Substitutions in a nanobody against alkylmercury lyase

A histidine, the only one in the target sequence, sits on a helix in a site made of helical surface, a short loop and a strand. The target is alkylmercury lyase from Mycobacteriaceae, possibly a single domain of it, and the binder is a nanobody. However plausible they look, all structures and binding effects here are predictions, not measurements.

Target sequence: MRVEILSSSDCPNAAAAHELLVDCLAVLGIDTAIVERVGPFPSPSVLIDGTDVMCPDQPPTGDFCRLDLPTRELIFAALRRAVAAES

Starting nanobody: QVQLQESGGGLVQAGDSLRLSCAASGRDLNLPYMGWFRQAPGKEREFVAGISLSTGLEHYADFVKGRFTISRDNVKNTVYLQMNSLKPEDTAVYYCAAVEITRDGGQIRLRRYWGQGTQVTVSS

Backbone model:
């Protein structure tokens, strides 16, 4: 699976999303690298296999700071689906 | 290298409590997360509880709900698992796990370390 965090400089929630993603990977026992991408993205965006866990129907477009974070449950569900797909 | 030392397992009766400890040692530790897994005979190892050492956030498997509590002592690099209201189905080898984080060229890598395990046996 491919795990990514997309961020822009100066967005206040990027560090919190990073910690949450690390905690979720640790809990599920997933030993994958997190690819960090900095650029003109909605920040922060957590992608599992290229899919934004908060907006799975749309690619991450735009350059703005998100005020909300994905929930732990959304990240868990996306990670469990990715693990099952690799079976 | 990270080394994990577990203690506190044993044989108890249903309804009893036990407290497990796991001390981490090693050079230049960067351990954002520690936790407990268990493995019953003939079953896969499963997550029990975990704690972020940076934020203190706790995570529990659904089967734990309200019976076990994870805690930390950051000065000693030690985590504890207080297990209350033990049931025979809690019988397993309990493993401590720790996660080390490294950064490498725009990637964050997680490396997991395991303790030797401590046996918990709950008789009816």

Residues are numbered sequentially along each chain, without an antibody numbering scheme. The starting nanobody, which the calculation cannot place reliably on the target, is the first running best.

Trial 1 puts threonine in place of Tyr33 in the binder's CDR1, with serine in place of Gly106 and threonine in place of Ile108 in CDR3. The design ranks worse. Small hydroxyl-bearing side chains replace a ring, a glycine and a hydrophobic group, but with no dependable pose before or after, contacts cannot explain the loss.

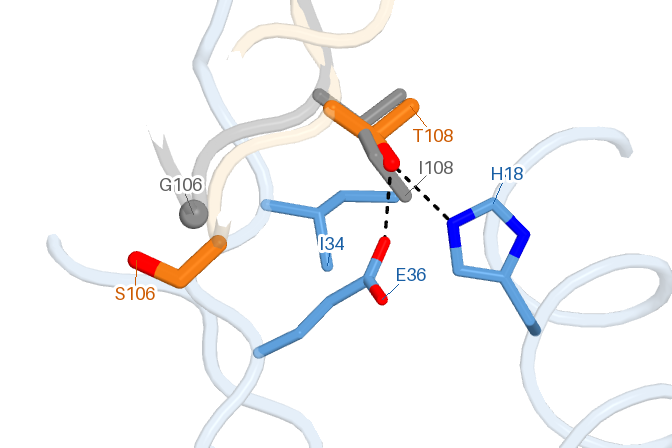
Threonine in place of Ile108 and serine in place of Gly106 near target His18, Ile34 and Glu36, with old side chains gray, new ones orange and target residues blue. The close-ups each come from a single predicted structure, whose polar contacts are dashed; the text goes by what most predictions agree on, which may be fewer bonds.

Trial 2, tyrosine in place of Ile101 and glutamine in place of Arg112, is disfavored by the calculation. CDR3 gains a ring and loses a positive charge, and its position on the target remains uncertain. Neither substitution can be blamed separately.

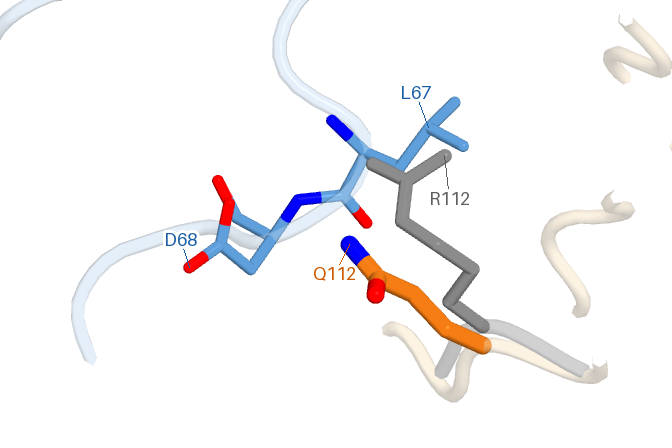
Glutamine in place of Arg112, with the old binder laid onto the new pose and target Leu67 and Asp68 drawn.

Trial 3 tests valine in place of Ile101 alone, and predicted affinity is about the same. The shorter CDR3 side chain makes no consistent contact with the target. The starting nanobody remains the running best.

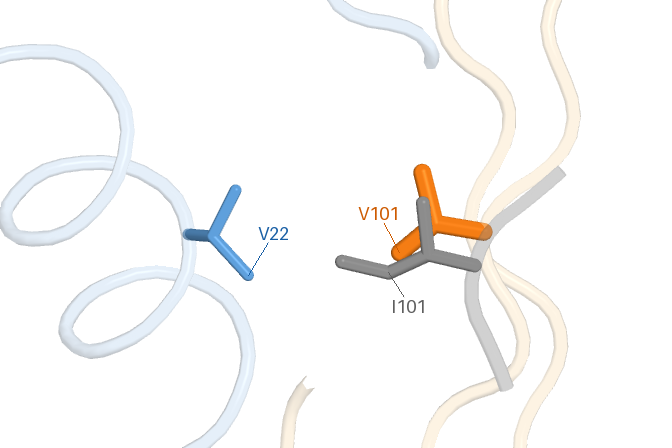
Valine in place of Ile101, shown with target Val22.

Trial 5's predecessor, trial 4, puts tyrosine in place of Ile108 and phenylalanine in place of Leu110. The pair is predicted to be harmful. Both CDR3 side chains grow from aliphatic to aromatic, but the binder still has no reliable placement from which to read a cause.

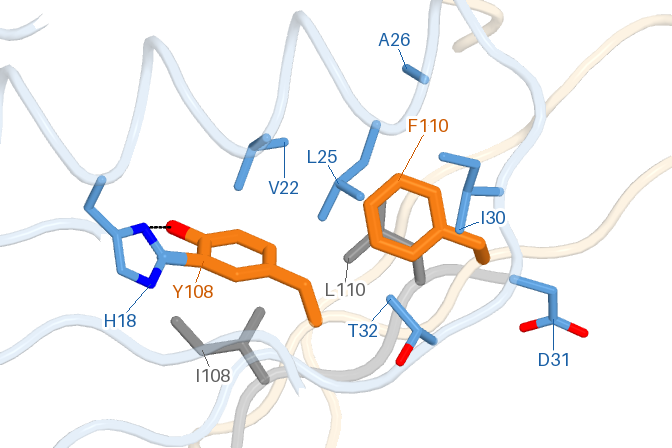
Tyrosine in place of Ile108 and phenylalanine in place of Leu110, with target residues including His18, Val22, Leu25 and Thr32.

Trial 5 brings asparagine in place of Gly106 and threonine in place of Arg112. The design ranks far better and becomes the running best. A defined pose appears, in which binder Asn106 forms a backbone-to-backbone hydrogen bond with Glu36 on the target strand. Binder Thr112 hydrogen-bonds to Asp31 in the target loop through both backbone and side chain. Between them, the backbones of binder Ile108 and Leu110 pair with those of target Ile34 and Thr32, so CDR3 lies along the target like an added strand. A short polar side chain may suit the approach to the loop, but the substitutions arrive together and neither can take the credit alone.

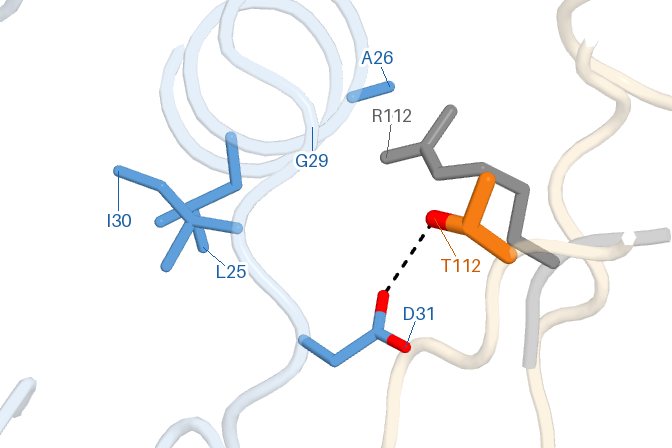
Threonine in place of Arg112, with target Leu25, Ala26, Gly29, Ile30 and Asp31.

Trial 6, isoleucine in place of Tyr33 and alanine in place of Asn106, is predicted to be harmless, with no gain to carry forward. In CDR1, isoleucine rests against Ala26 of the target helix as tyrosine does. Binder Ala106 keeps the backbone bond to target Glu36, which suggests that this pairing does not need the asparagine amide.

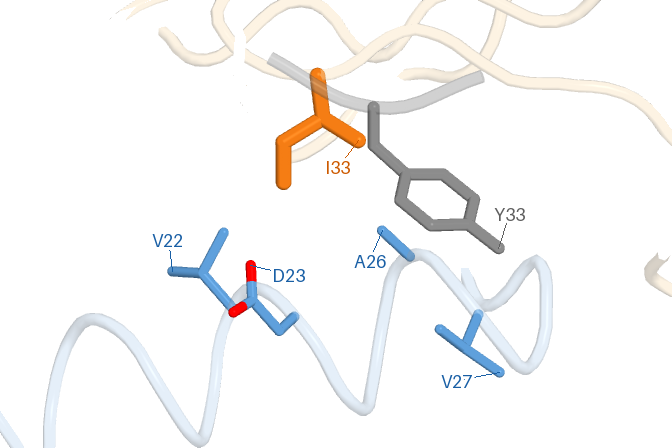
Isoleucine in place of Tyr33, with target Val22, Asp23, Ala26 and Val27.

Trial 7 places isoleucine in place of Gln107. Predicted affinity is higher, and this design is the new running best. The CDR3 glutamine lies against target Ala33 and Val35, whereas isoleucine only grazes target Ala33 and Ile34, so direct packing does not explain the gain. Next door, binder Asn106 adds a hydrogen bond to the backbone of target Glu36. A beta-branched residue may help by favoring the extended shape needed for strand pairing.

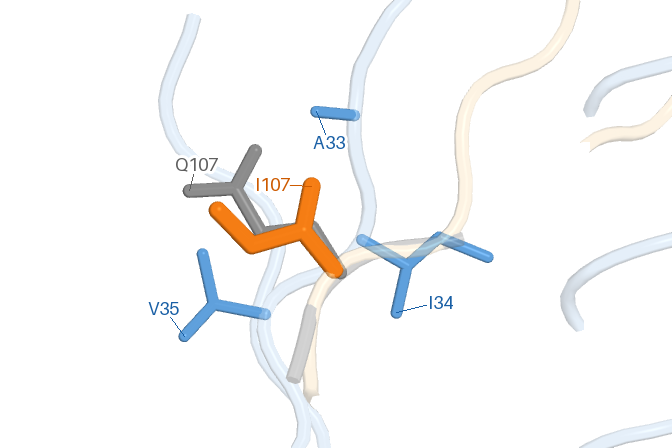
Isoleucine in place of Gln107, beside target Ala33, Ile34 and Val35.

Trial 8, methionine in place of Arg103, ranks worse and is dropped. The CDR3 arginine forms a salt bridge with target Glu36, while neutral methionine finds no lasting partner. Binder Leu110 also loses its packing against target Ile34, although framework Phe37 gains contact with target Gly29. Losing the charge pair without enough compensation is a likely cause.

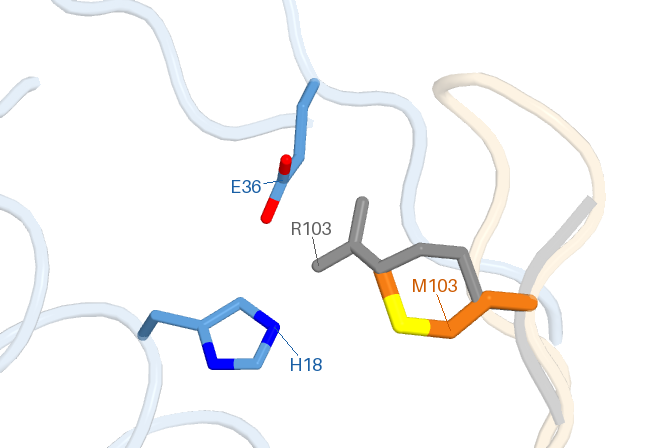
Methionine in place of Arg103, with target His18 and Glu36.

Trial 9 puts valine in place of Leu110, and the ranking hardly moves, so leucine stays. Valine keeps the backbone bond with target Thr32 and the contact with target Leu25, but no longer reaches target Ile34. Meanwhile binder Ile101 settles against target Val22. This hydrophobic patch between helix and strand seems to accept either aliphatic side chain.

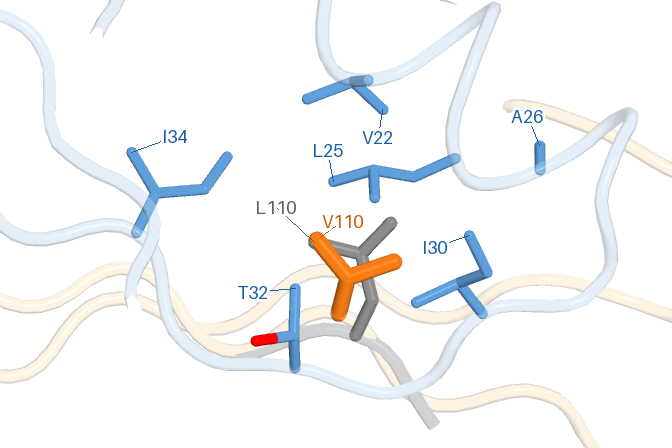
Valine in place of Leu110, among target Val22, Leu25, Ala26, Ile30, Thr32 and Ile34.

Trial 10 combines methionine in place of Arg103, phenylalanine in place of Ile107 and histidine in place of Thr112. The set is neither favored nor disfavored by the calculation, and the running best stands. The salt bridge to target Glu36 disappears again, while binder Phe107 leans on target Val35. Binder His112 keeps the hydrogen bonds to target Asp31, adds one to the backbone of target Ala26, and fits against target Ala26, Gly29 and Ile30. Elsewhere some packing shifts, and binder Asn106 loses its side-chain hydrogen bond. The new contacts may offset the losses, though the effects cannot be separated.

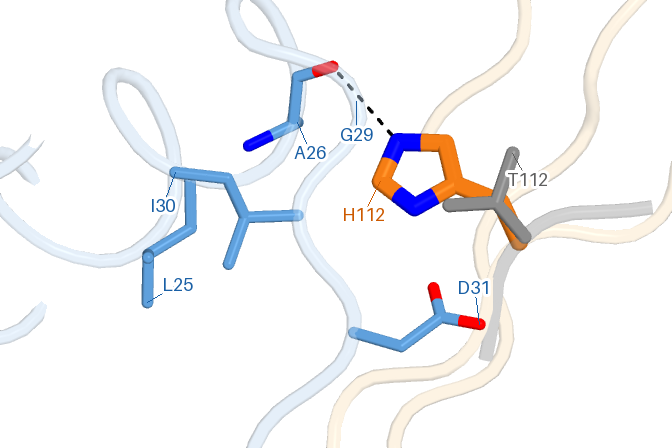
Histidine in place of Thr112, with target Leu25, Ala26, Gly29, Ile30 and Asp31.

Trial 11 puts leucine in place of both Arg103 and Asn106, and predicted affinity is lower. Binder Leu103 has no stable contact to replace the salt bridge. Binder Leu106 retains the backbone pairing and packing with target Glu36, but its side chain cannot hydrogen-bond. Removing polar partners from around this acidic residue plausibly accounts for the decline.

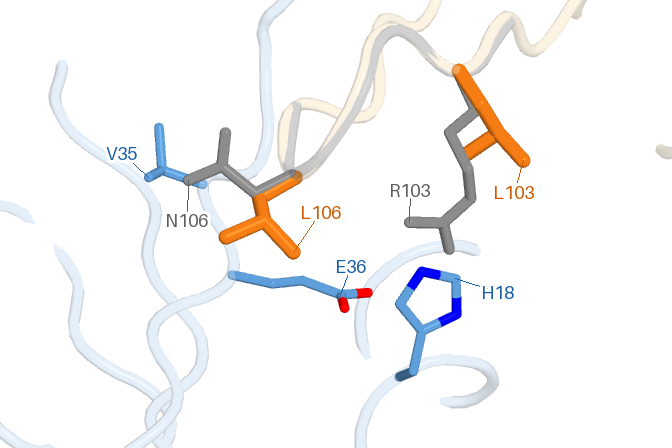
Leucine in place of Asn106 and of Arg103, with target His18, Val35 and Glu36.

Trial 12, lysine in place of Ile108, ranks about level and is not kept. Lysine preserves the backbone bond with target Ile34 and still lies against target His18, presumably through its hydrocarbon stem. Packing against target Glu36 is lost, and no salt bridge appears despite the opposite charges.

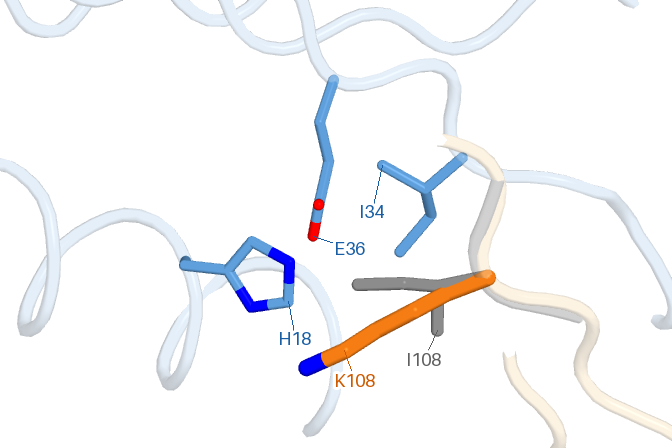
Lysine in place of Ile108, with target His18, Ile34 and Glu36.

Trial 13 pairs leucine in place of Ile108 with lysine in place of Arg109. Predicted affinity is essentially unchanged, and so is the running best. Binder Leu108 keeps its backbone bond and moves its packing from target His18 and Glu36 to target Ile34. Either basic residue at binder position 109 merely brushes target Thr32 and Ala33. A new hydrogen bond from binder Tyr33 to target Asp23 brings no evident net benefit.

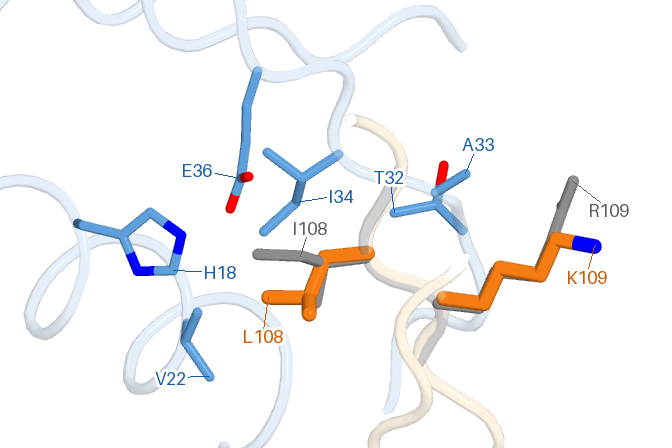
Leucine in place of Ile108 and lysine in place of Arg109, with target His18, Val22, Thr32, Ala33, Ile34 and Glu36.

Trial 14 tries histidine in place of Arg111, which is predicted to be harmless but no help, and is not retained. Both side chains make only glancing contact with target Asp31, so this CDR3 arginine probably gains little from the nearby negative charge.

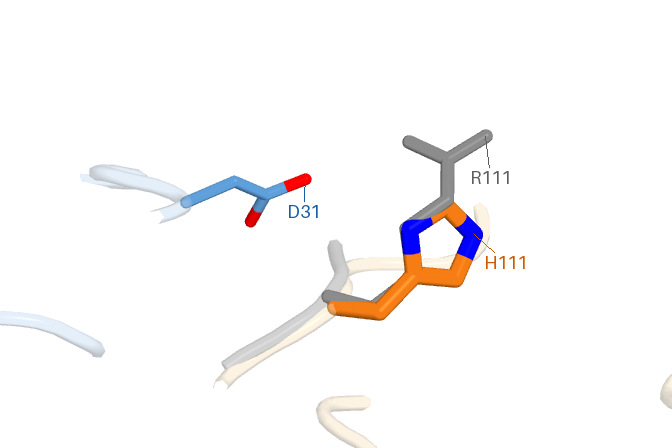
Histidine in place of Arg111, beside target Asp31.

Trial 15 puts arginine in place of Leu110, and the design ranks far worse. Leucine sits against target Leu25 and Ile34 while its backbone pairs with target Thr32. With arginine, the calculation no longer settles on a pose. The likely reason is that a long, charged side chain cannot be buried in this hydrophobic patch, midway along the paired stretch of CDR3.

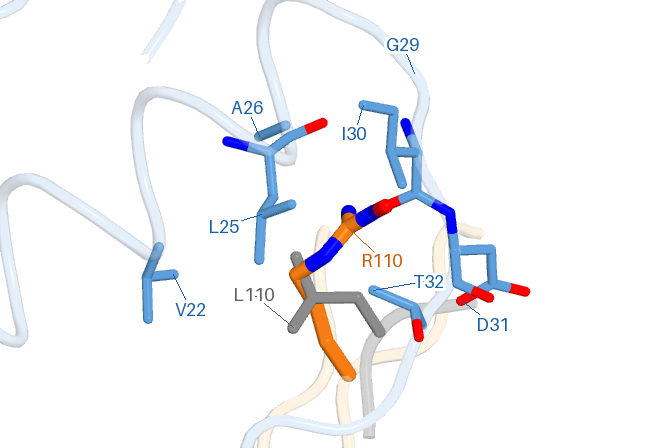
Arginine in place of Leu110, with target residues including Val22, Leu25, Ile30 and Thr32.

Trial 16, valine in place of Ile107, leaves predicted affinity about where it is, so isoleucine stays. Valine only skims target Ala33, Ile34 and Val35, much as isoleucine skims the first two. Both are beta-branched, consistent with a role in backbone shape more than in packing.

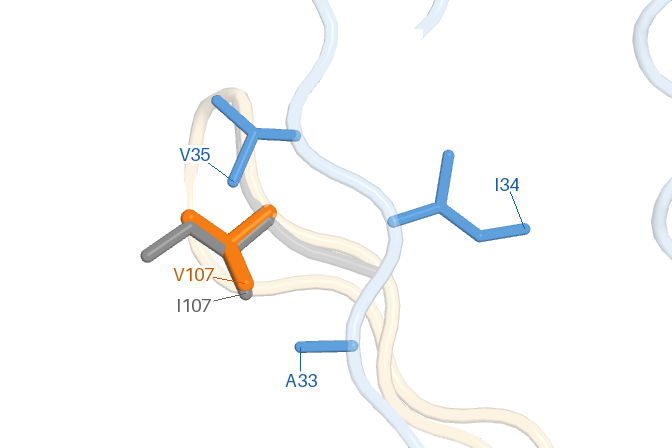
Valine in place of Ile107, beside target Ala33, Ile34 and Val35.

Trial 17 puts phenylalanine in place of Tyr33. The substitution is strongly favored by the calculation and enters the running best. The CDR1 ring keeps its contacts with target Ala26 and Val27 and now also meets target Asp23, while binder Pro32 and Leu110 both close onto target Val22. Only a hydroxyl is removed, which may let the ring sit more snugly on the helix without the cost of burying a polar group. Isoleucine here brings no gain in trial 6, albeit alongside another substitution, so ring shape may matter as well.

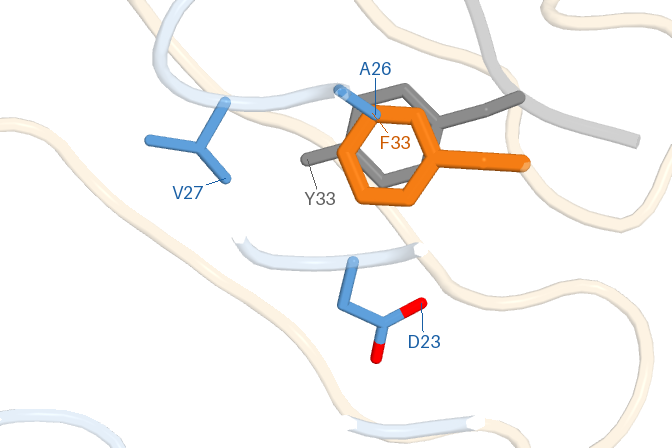
Phenylalanine in place of Tyr33, with target Asp23, Ala26 and Val27.

Trial 18 combines phenylalanine in place of His59, tyrosine in place of Ile108 and valine in place of Leu110. The set is predicted to be helpful and is carried forward. In CDR2, Phe59 gives up the histidine's hydrogen bonds to target Asp23 and Arg72, but extends its packing from target Asp23 and Val27 to Arg72 and Phe76. Binder Ser52 and Thr55 now hydrogen-bond to target Asp23, and binder Ser54 meets target Glu19.

In CDR3, Tyr108 keeps the isoleucine's contacts and adds a hydrogen bond to target Glu36, which loses its salt bridge with binder Arg103. Binder Val110 holds the backbone bond and the contact with target Ile34 but releases target Val22 and Leu25. Target Asp23 and Glu36 thus find replacement partners, which may make the losses affordable. No substitution can be credited alone, and Tyr108 also appears in the disfavored pair of trial 4, in a different background.

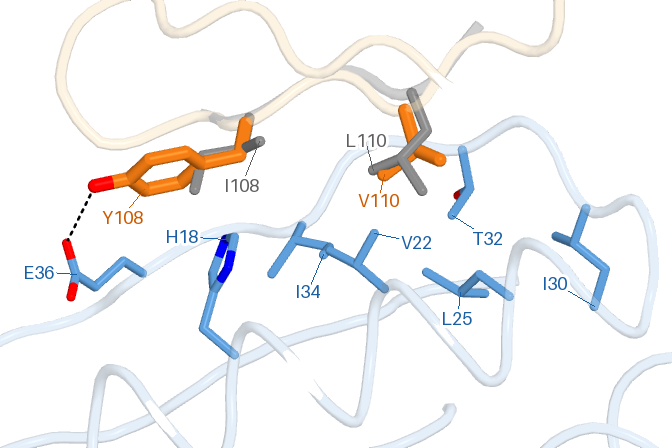
Valine in place of Leu110 and tyrosine in place of Ile108, with target residues including His18, Leu25, Thr32, Ile34 and Glu36.

The design from trial 18 is the best overall, ranking far better than the start, with a confidently predicted interface. It carries Phe33, Phe59, Asn106, Ile107, Tyr108, Val110 and Thr112.

Final nanobody: QVQLQESGGGLVQAGDSLRLSCAASGRDLNLPFMGWFRQAPGKEREFVAGISLSTGLEFYADFVKGRFTISRDNVKNTVYLQMNSLKPEDTAVYYCAAVEITRDGNIYRVRTYWGQGTQVTVSS

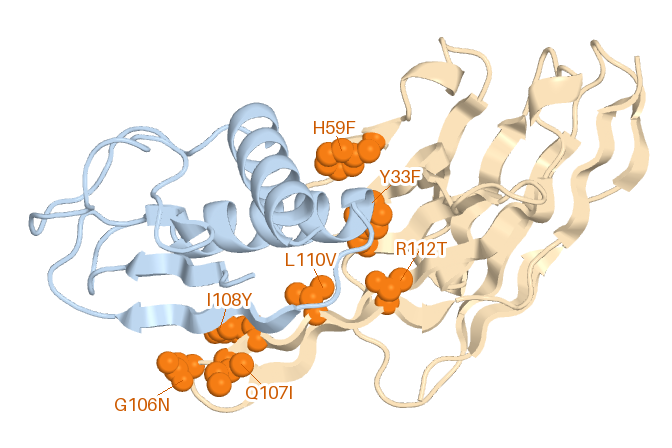
The whole final complex, with the target pale blue, the binder pale orange and the side chains that differ from the start as orange spheres.

Along the target's strand and loop, the predictions favor a CDR3 that pairs its backbone at positions 106, 108 and 110 with target Glu36, Ile34 and Thr32. Binder position 110 suits leucine or valine, while 108 accepts varied side chains, with tyrosine able to bond to target Glu36. Asparagine serves at 106, though alanine appears tolerated, and isoleucine or valine is preferred to glutamine at 107. At 112, threonine or histidine can hydrogen-bond to target Asp31. Binder positions 109 and 111 seem peripheral.

Over the target's helices, the predictions favor phenylalanine at binder position 33 and, as part of a combination, at 59. Binder Phe47, Val99 and Ile101 add nonpolar cover for target Val27, Ala26 and Val22, and small hydroxyl side chains in CDR2 satisfy target Asp23. The predictions argue against a hydroxyl on the ring at binder position 33, against stripping target Glu36 of polar partners without compensation, and especially against arginine at binder position 110.